Mutating an antibody against a DUF2007 protein

The target was a DUF2007 domain-containing protein from an unclassified Chloroflexota bacterium, and the sequence used may be just one domain of it.

Target sequence: MARDWVVVRVAPDQLIAEMWVDLLRQEGVPALIKPSDAVSFMGTSALSCRVLVPQERLEEAEALLADQFGDDEATAP

The binder was an antibody Fv, made of the variable domains of a heavy chain (HC) and a light chain (LC).

Starting design: VH: EVQLVESGGGLVQPGGSLRLSCAASGFTVKYYYIHWVRQAPGKGLEWVASIFAFSGATYYADSVKGRFTISADTSKNTAYLQMNSLRAEDTAVYYCAREKSIDPNRPALAYWGQGTLVTVSS VL: DIQMTQSPSSLSASVGDRVTITCRASQSIDDNLAWYQQKPGKAPKLLIYSASKLQSGVPSRFSGSRSGTDFTLTISSLQPEDFATYYCQQTDSVPWTFGEGTKVEIK

Predicted structure:
């Protein structure tokens, strides 16, 4: 069966996405970076990147990112 | 909680060298800019140097270029400031600080250590 | 380099007074300005970032504003614990220069 990959966070650029993936992988969580599909066609957010983890690791990945980086992607009020 | 602790300050003669340490806890140094800011006695704040260990980027004030080297040891979660060819005008309390956010180009310095005194005098 | 001209260099005020401190940047820095409070023998403490955003844990009597290249820190009702020196810092470009400081004395 193919593994289900889900988005854990959307990074504003590739450097931020690489930092998040570096943390996740160092903690033993598999992670991938993919460009945002719709934004890539508009060219204004071509650097925007989705970070994906296996669905079964989503809660752990969210906790790791929040512990290190806070909820910077969490909604502003 | 985020903490930064400086060490390595002391009395040194002009032309001498010191290495300052900034030991971090509560966050991973690799993922943040670490800054050195100094304050001469009775004077204001002066930015000295910055490092972003994840990318290897370093920045220096003109007053210290060629004499100071900022570095990090990510395995020890510690940043360093190697100060060579010290001058009397380098006498200051040296603070290390971490930025508030992960915006690598715009430091708002939310976390500061206690400072370490460097005195350069003959 | 961006010069930050901070004024006044010192002031005295009474508890309850409204206090304003200004910084002028020598060129446009958008909202890339921070304000710090420093008490004797202590490290600086971040009060305001991005010109007007209040740092977590900072009392709401502190506020920041911008008009072009002029930036203002306001203390709406001065308290005895606000005796300190205040610094602005431009956070737009290297070198990230500080203002010269404003010493606030309570009378």
């Amino acid at each position: 069966m193919a593994r289900d990959w889900v988005v854990v966070r959307v990074a504003p650029d590739q450097l931020i996405a690489e930092m998040w993936v570096d943390l996740l992988r160092q903690e033993g969580v598999p992670a991938l970076i993919k460009p945002s599909d719709a934004v890539s066609f508009m060219g204004t957010s071509a650097l925007s990147c989705r970070v994906l983890v296996p669905q079964e690791r989503l809660e752990e990945a969210e906790a790791l990112l929040a512990d290190q980086f806070g909820d910077d992607e969490a909604t502003a009020p | 909680e985020v903490q930064l602790v400086e060490s390595g300050g002391g009395l040194v003669q002009p032309g001498g060298s010191l290495r300052l340490s900034c030991a971090a806890s509560g966050f991973t140094v690799k993922y943040y800019y670490i800054h050195w800011v100094r304050q001469a006695p009775g004077k204001g704040l002066e930015w000295v140097a910055s490092i972003f260990a994840f990318s290897g980027a370093t920045y220096y004030a003109d007053s210290v270029k060629g004499r100071f080297t900022i570095s990090a040891d990510t395995s020890k979660n510690t940043a360093y400031l190697q100060m060579n060819s010290l001058r009397a005008e380098d006498t200051a309390v040296y603070y290390c600080a971490r930025e508030k956010s992960i915006d690598p180009n715009r430091p708002a310095l939310a976390y500061w250590g206690q400072g370490t005194l460097v005195t350069v005098s003959s | 380099d961006i010069q930050m001209t901070q004024s006044p260099s010192s002031l005295s005020a009474s508890v309850g007074d409204r206090v304003t401190i200004t910084c002028r940047a020598s060129q446009s820095i958008d909202d890339n300005l921070a304000w710090y409070q420093q008490k004797p023998g202590k490290a600086p403490k971040l009060l305001i970032y991005s010109a007007s955003k209040l740092q977590s844990g900072v009392p709401s009597r502190f506020s920041g504003s911008r008009s072009g290249t002029d930036f203002t820190l306001t203390i709406s009702s001065l308290q005895p614990e606000d005796f300190a020196t205040y610094y602005c810092q431009q956070t737009d470009s290297v070198p990230w220069t500080f203002g010269e400081g404003t010493k606030v004395e309570i009378k």

The site spanned a helical stretch from target L15 to E27, another from A66 to F69, and the loop from G70 to T75. Antibody residues carry an HC or LC label and are numbered sequentially along each chain; all others belong to the target.

Every structure and outcome here is a computer prediction, with nothing measured in the lab. Each mutant was built on and compared with the best design so far, called the reference.

1. The first mutant combined HC Y32F and HC F52S. In CDR-H1, HC Y32 had hydrogen-bonded to the backbone of target Q68, while HC F52 in CDR-H2 lay against L15 and M19. The mutant was predicted to engage the target less strongly than the starting design did. The model could not place it reliably. Losing a hydroxyl at one position or a hydrophobic ring at the other could have been responsible, and neither mutation was kept.

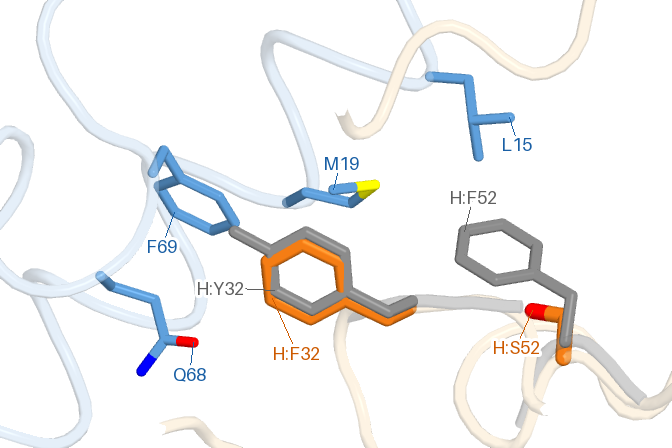
HC Y32F and HC F52S, overlaid on the earlier design's pose near target L15, M19, Q68 and F69, with old side chains in gray, new ones in orange and target residues in blue. These views use one predicted model apiece and draw its polar contacts as dashes; the discussion ignores those that don't recur across predictions.

2. HC Y32H replaced the same tyrosine, the partner of the target Q68 backbone, with a smaller polar ring. The model expected binding to rise. Histidine preserved the backbone bond, added a hydrogen bond to Q68 and rested against F69. Its ring nitrogens and flat face probably suited a spot where polar and aromatic groups sat side by side. This mutant became the reference.

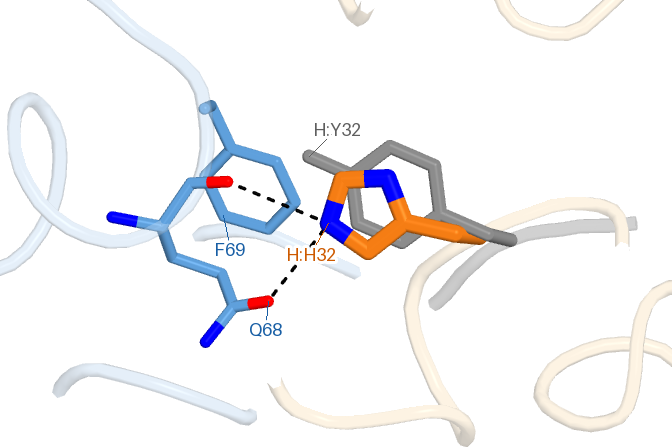
HC Y32H beside target Q68 and F69.

3. HC F27R put a positive charge in CDR-H1, where phenylalanine had only grazed target Q68. Predicted affinity was roughly maintained. The arginine lay along L23 and Q68 and formed a salt bridge with E27, and HC S55 came to touch L15. However, HC T28 lost its hydrogen bonds to Q68, so gains and losses may have cancelled. The reference stayed as it was.

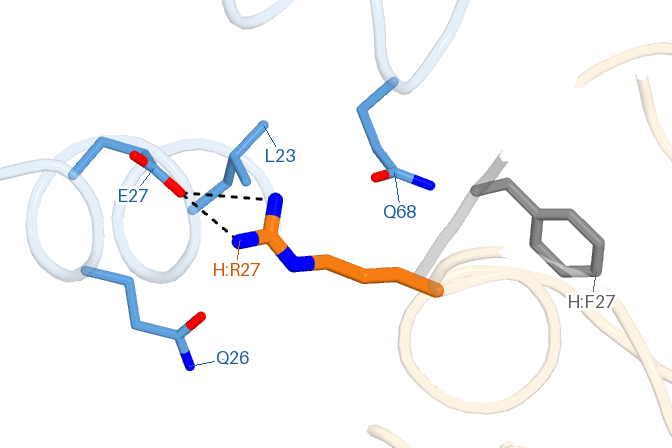
HC F27R with target L23, Q26, E27 and Q68.

4. HC F27L was paired with HC F54P. While HC F27 only brushed target Q68, HC F54 in CDR-H2 covered L15, E18, M19 and D22. The pair sharply reduced predicted affinity and was dropped. No dependable pose emerged. Proline offers much less surface than phenylalanine and constrains the backbone, which made HC F54P the likelier culprit, though it was not tested alone.

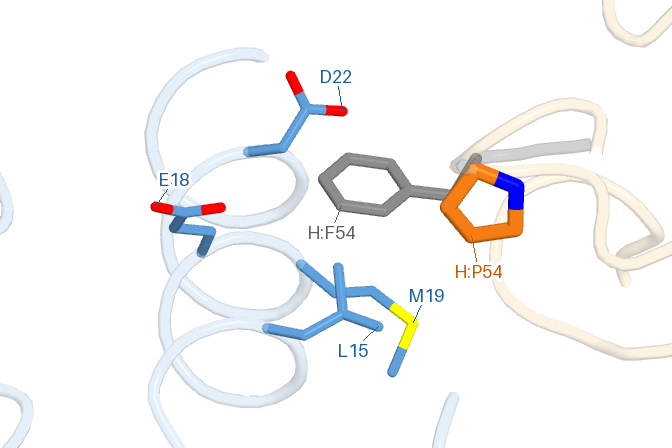
HC F54P, overlaid on the earlier design's pose near target L15, E18, M19 and D22.

5. HC F27M and HC F54L swapped the same phenylalanines, one at the edge of target Q68 and one on the L15 to D22 helix face, for nonaromatic hydrophobic residues. In the model, this mutant engaged the target far less strongly than the reference did. Its position was uncertain too, and it was discarded. Hydrophobicity alone may not replace a broad, flat ring at HC 54, although both mutants testing that idea also altered HC 27.

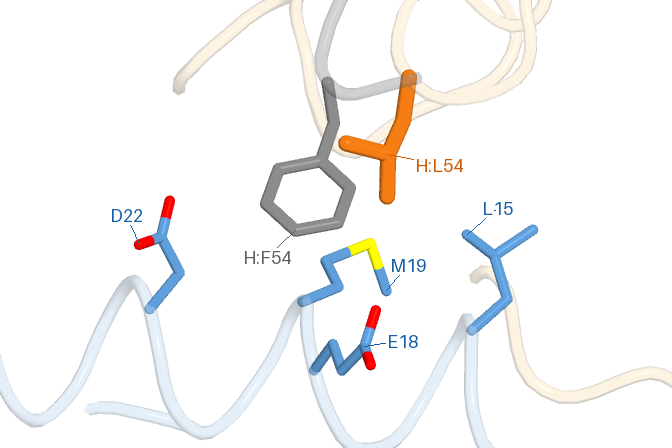
HC F54L near target L15, E18, M19 and D22.

6. This mutant carried HC Y31F in CDR-H1 and HC S101I, I102L and P104A in CDR-H3. HC Y31 had nestled among target M19, D22, L23, Q68 and F69, hydrogen-bonding to D22 and the L23 backbone. HC S101 bonded to the F69 backbone, HC I102 touched E73, and HC P104 touched I16. The model expected binding to fall steeply and found no convincing arrangement. Hydroxyls had gone from both HC 31 and HC 101, but the blame could not be assigned, and nothing was carried forward.

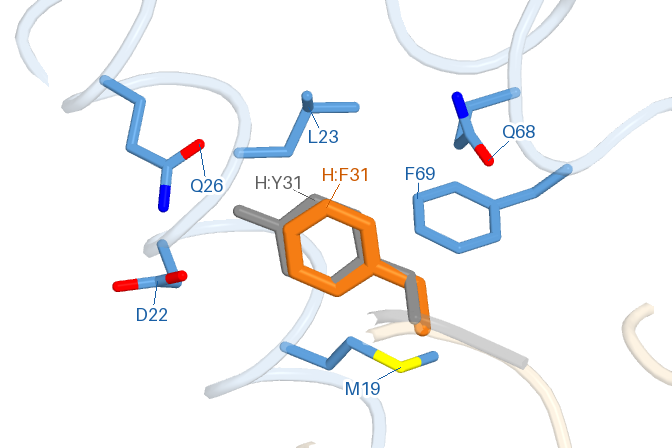
HC Y31F among target M19, D22, L23, Q26, Q68 and F69.

7. HC Y31H changed only that tyrosine, which bridged the target's helical stretches and bonded to D22 and L23. Predicted affinity decreased greatly. The complex could not be modelled with confidence, and the mutation was rejected. Histidine can form hydrogen bonds, but it was probably too short to reach the same partners while filling the space between M19, L23 and F69.

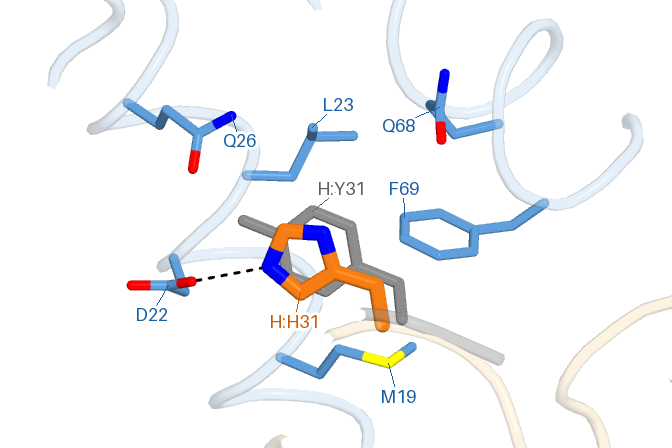
HC Y31H among target M19, D22, L23, Q26, Q68 and F69.

8. HC Y31F, now alone, kept the ring that had sat against target M19, L23 and F69 and removed just the hydroxyl. The substitution strongly reduced computed affinity. Again there was no trustworthy pose, and tyrosine stayed. Together with the histidine result, this suggested that the site needed both the ring and a hydrogen-bonding group at tyrosine's exact reach.

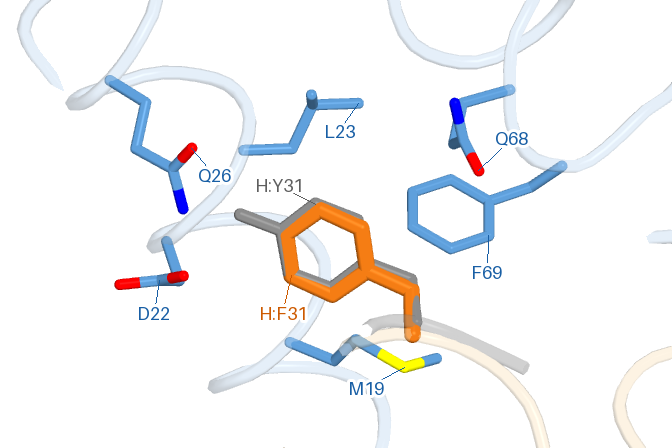
HC Y31F on its own, with target M19, D22, L23, Q26, Q68 and F69.

9. HC T28S came with HC I102P. The threonine had bonded to target Q68 through both backbone and side chain, and the isoleucine had leaned on E73. The mutant was predicted to engage the target less strongly than the reference did. Serine retained only the backbone bond, while proline sat against F69 instead of E73. The missing bond or a stiffer CDR-H3 might explain the decline, and both mutations were set aside.

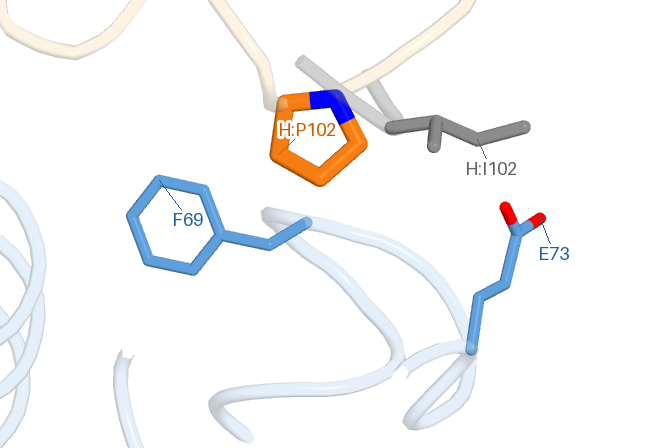
HC I102P near target F69 and E73.

10. HC F52P and HC S101T altered a ring resting on target M19 and a serine bonded to the F69 backbone. The model expected binding to fall a long way. It gave no reliable placement, and the reference was unchanged. Threonine kept a hydroxyl, though its extra methyl could have crowded the site. Proline may also have uncovered M19 or distorted CDR-H2.

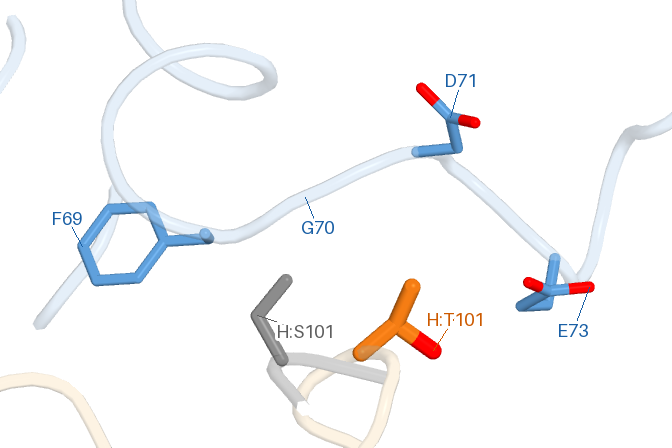
HC S101T near target F69, G70, D71 and E73.

11. HC D103S and HC Y111R changed CDR-H3 residues that had no stable contact with the target. Predicted affinity increased. The serine settled against target I16, and the arginine just reached D72. Removing a negative charge and adding a positive one plausibly helped against such an acidic target, though their separate contributions were unknown. Both entered the reference.

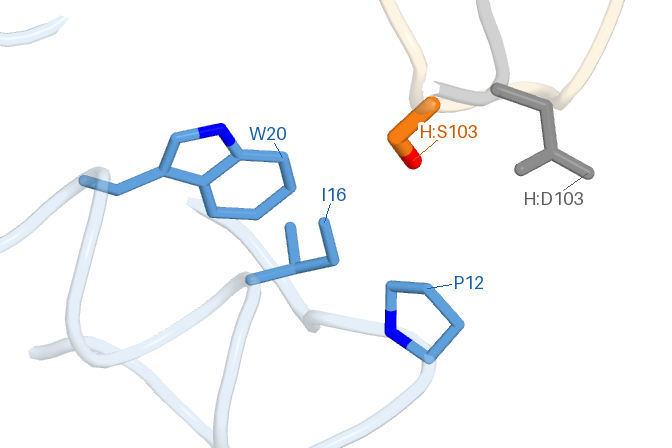
HC D103S near target P12, I16 and W20.

12. This mutant combined HC T28G, Y31W and F52T with the framework mutation LC Y49H. HC T28 had bonded to target Q68, HC Y31 had held D22 and L23 from its niche beside F69, and HC F52 had touched M19. LC Y49 made no lasting contact. The substitutions greatly reduced predicted affinity. No credible pose was found, and none was kept. Tryptophan is bulkier than tyrosine and lacks its hydroxyl, which fitted the earlier HC 31 results, but the other mutations could have contributed.

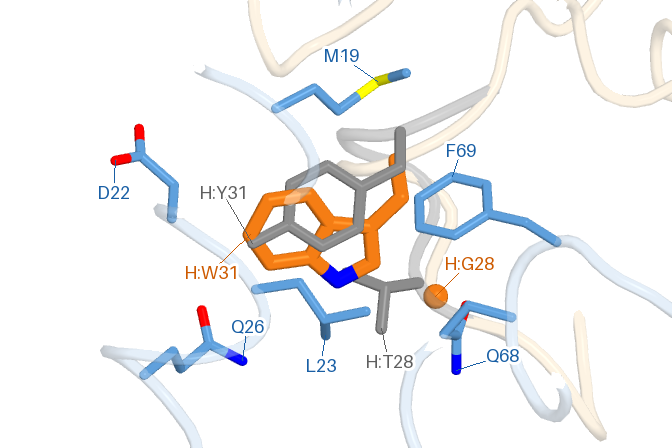
HC Y31W and HC T28G near target M19, D22, L23, Q26, Q68 and F69.

13. HC K30S and HC S101G shortened two polar side chains. The lysine had formed a salt bridge with target D22, and the serine now touched F69 and hydrogen-bonded to its backbone and to D71. The modelled mutant engaged the target less strongly than the reference did. Neither replacement held a contact, and the antibody shifted: HC S55 met L15 and HC I102 met F69, while HC S103 left I16. The new packing apparently could not repay the lost polar interactions, so the reference stood.

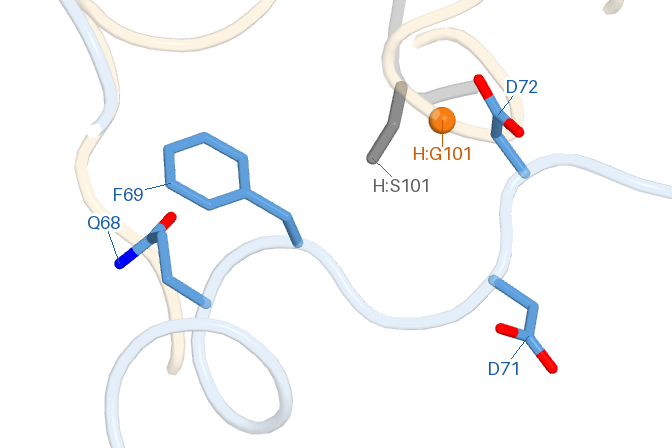
HC S101G near target Q68, F69, D71 and D72.

14. HC F27R and T28R were joined by LC N32D and S93T. HC F27 had skimmed target Q68 and HC T28 had bonded to it, while neither LC residue was in steady contact. The model expected binding to rise, and all four were adopted. In a shifted pose, HC R27 lay against Q68, bonded to the D67 and G70 backbones and formed a salt bridge with D72. HC R28 kept the backbone bond to Q68 and packed against it. The LC residues still stood clear. Elsewhere, HC K100 paired with D71, HC A110 touched D72 and HC R111 bonded to the E73 backbone. HC Y31 and H32 each gave up an interaction with Q68, and HC S101 lost its bond to F69. Since HC F27R alone had been neutral, any benefit from it probably depended on a context that turned it toward the acidic loop.

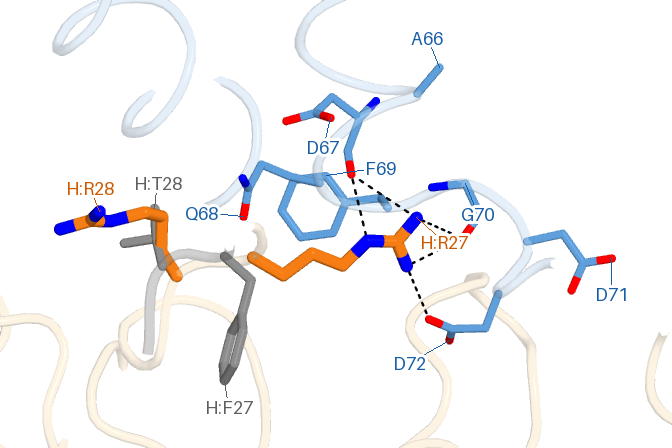
HC F27R and HC T28R beside target A66 through D72.

15. HC K30R and P104S were combined with LC S56A in CDR-L2. HC K30 had paired with target D22, HC P104 no longer had a steady partner, and LC S56 touched E73. Predicted affinity increased, and the mutations were kept. Arginine preserved the salt bridge, alanine still touched E73, and HC S104 made no stable contact. The gains lay elsewhere: HC I102 packed against I16 and M19, and HC S103 hydrogen-bonded to W20. Meanwhile, HC Y31 lost a bond to Q26 and HC K100 its bridge to D71. Removing proline may have let CDR-H3 settle onto the helix, but the mutated residues' own contacts did not explain the improvement.

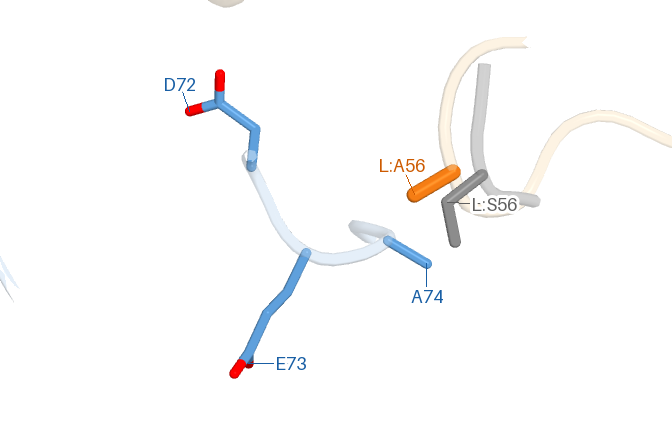
LC S56A near target D72, E73 and A74.

That last mutant was the best overall, with a confidently modelled interface and far better predicted binding than the start. It carried HC F27R, T28R, K30R, Y32H, D103S, P104S and Y111R, plus LC N32D, S56A and S93T.

Final design: VH: EVQLVESGGGLVQPGGSLRLSCAASGRRVRYHYIHWVRQAPGKGLEWVASIFAFSGATYYADSVKGRFTISADTSKNTAYLQMNSLRAEDTAVYYCAREKSISSNRPALARWGQGTLVTVSS VL: DIQMTQSPSSLSASVGDRVTITCRASQSIDDDLAWYQQKPGKAPKLLIYSASKLQAGVPSRFSGSRSGTDFTLTISSLQPEDFATYYCQQTDTVPWTFGEGTKVEIK

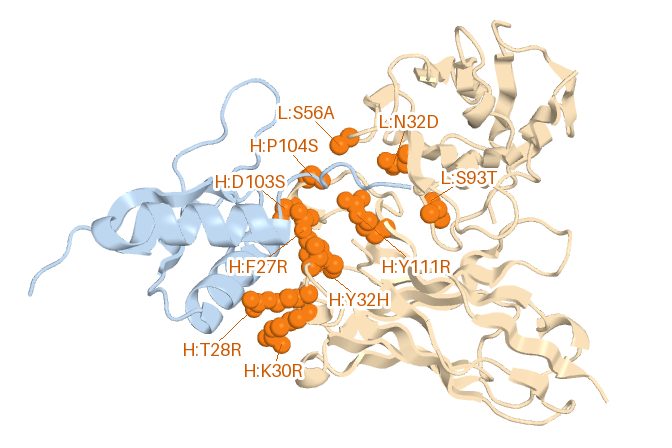
The whole final complex, with the target in pale blue, the binder in pale orange and side chains that differ from the start as orange spheres.

The predictions favored a binder with an aromatic core and a positively charged rim. The clearest preference was tyrosine at HC 31, packed against target M19, L23 and F69 and hydrogen-bonded to D22 and the L23 backbone. Histidine suited HC 32, beside the Q68 backbone. Phenylalanines at HC 52 and 54 covered the helix around L15 and M19, helped by HC I102 on I16 and M19. Small serines fitted at HC 101 and 103, against F69 and W20.

Around that core, the model favored long basic side chains: HC R30 for target D22, HC R28 for E27, and HC R27, R98, K100 and R111 around D72. It disfavored every replacement tried for HC Y31. On the weaker evidence of combined mutations, it also argued against removing the rings at HC 52 and 54, altering HC S101, losing the charge at HC 30, or putting proline at HC 52, 54 or 102.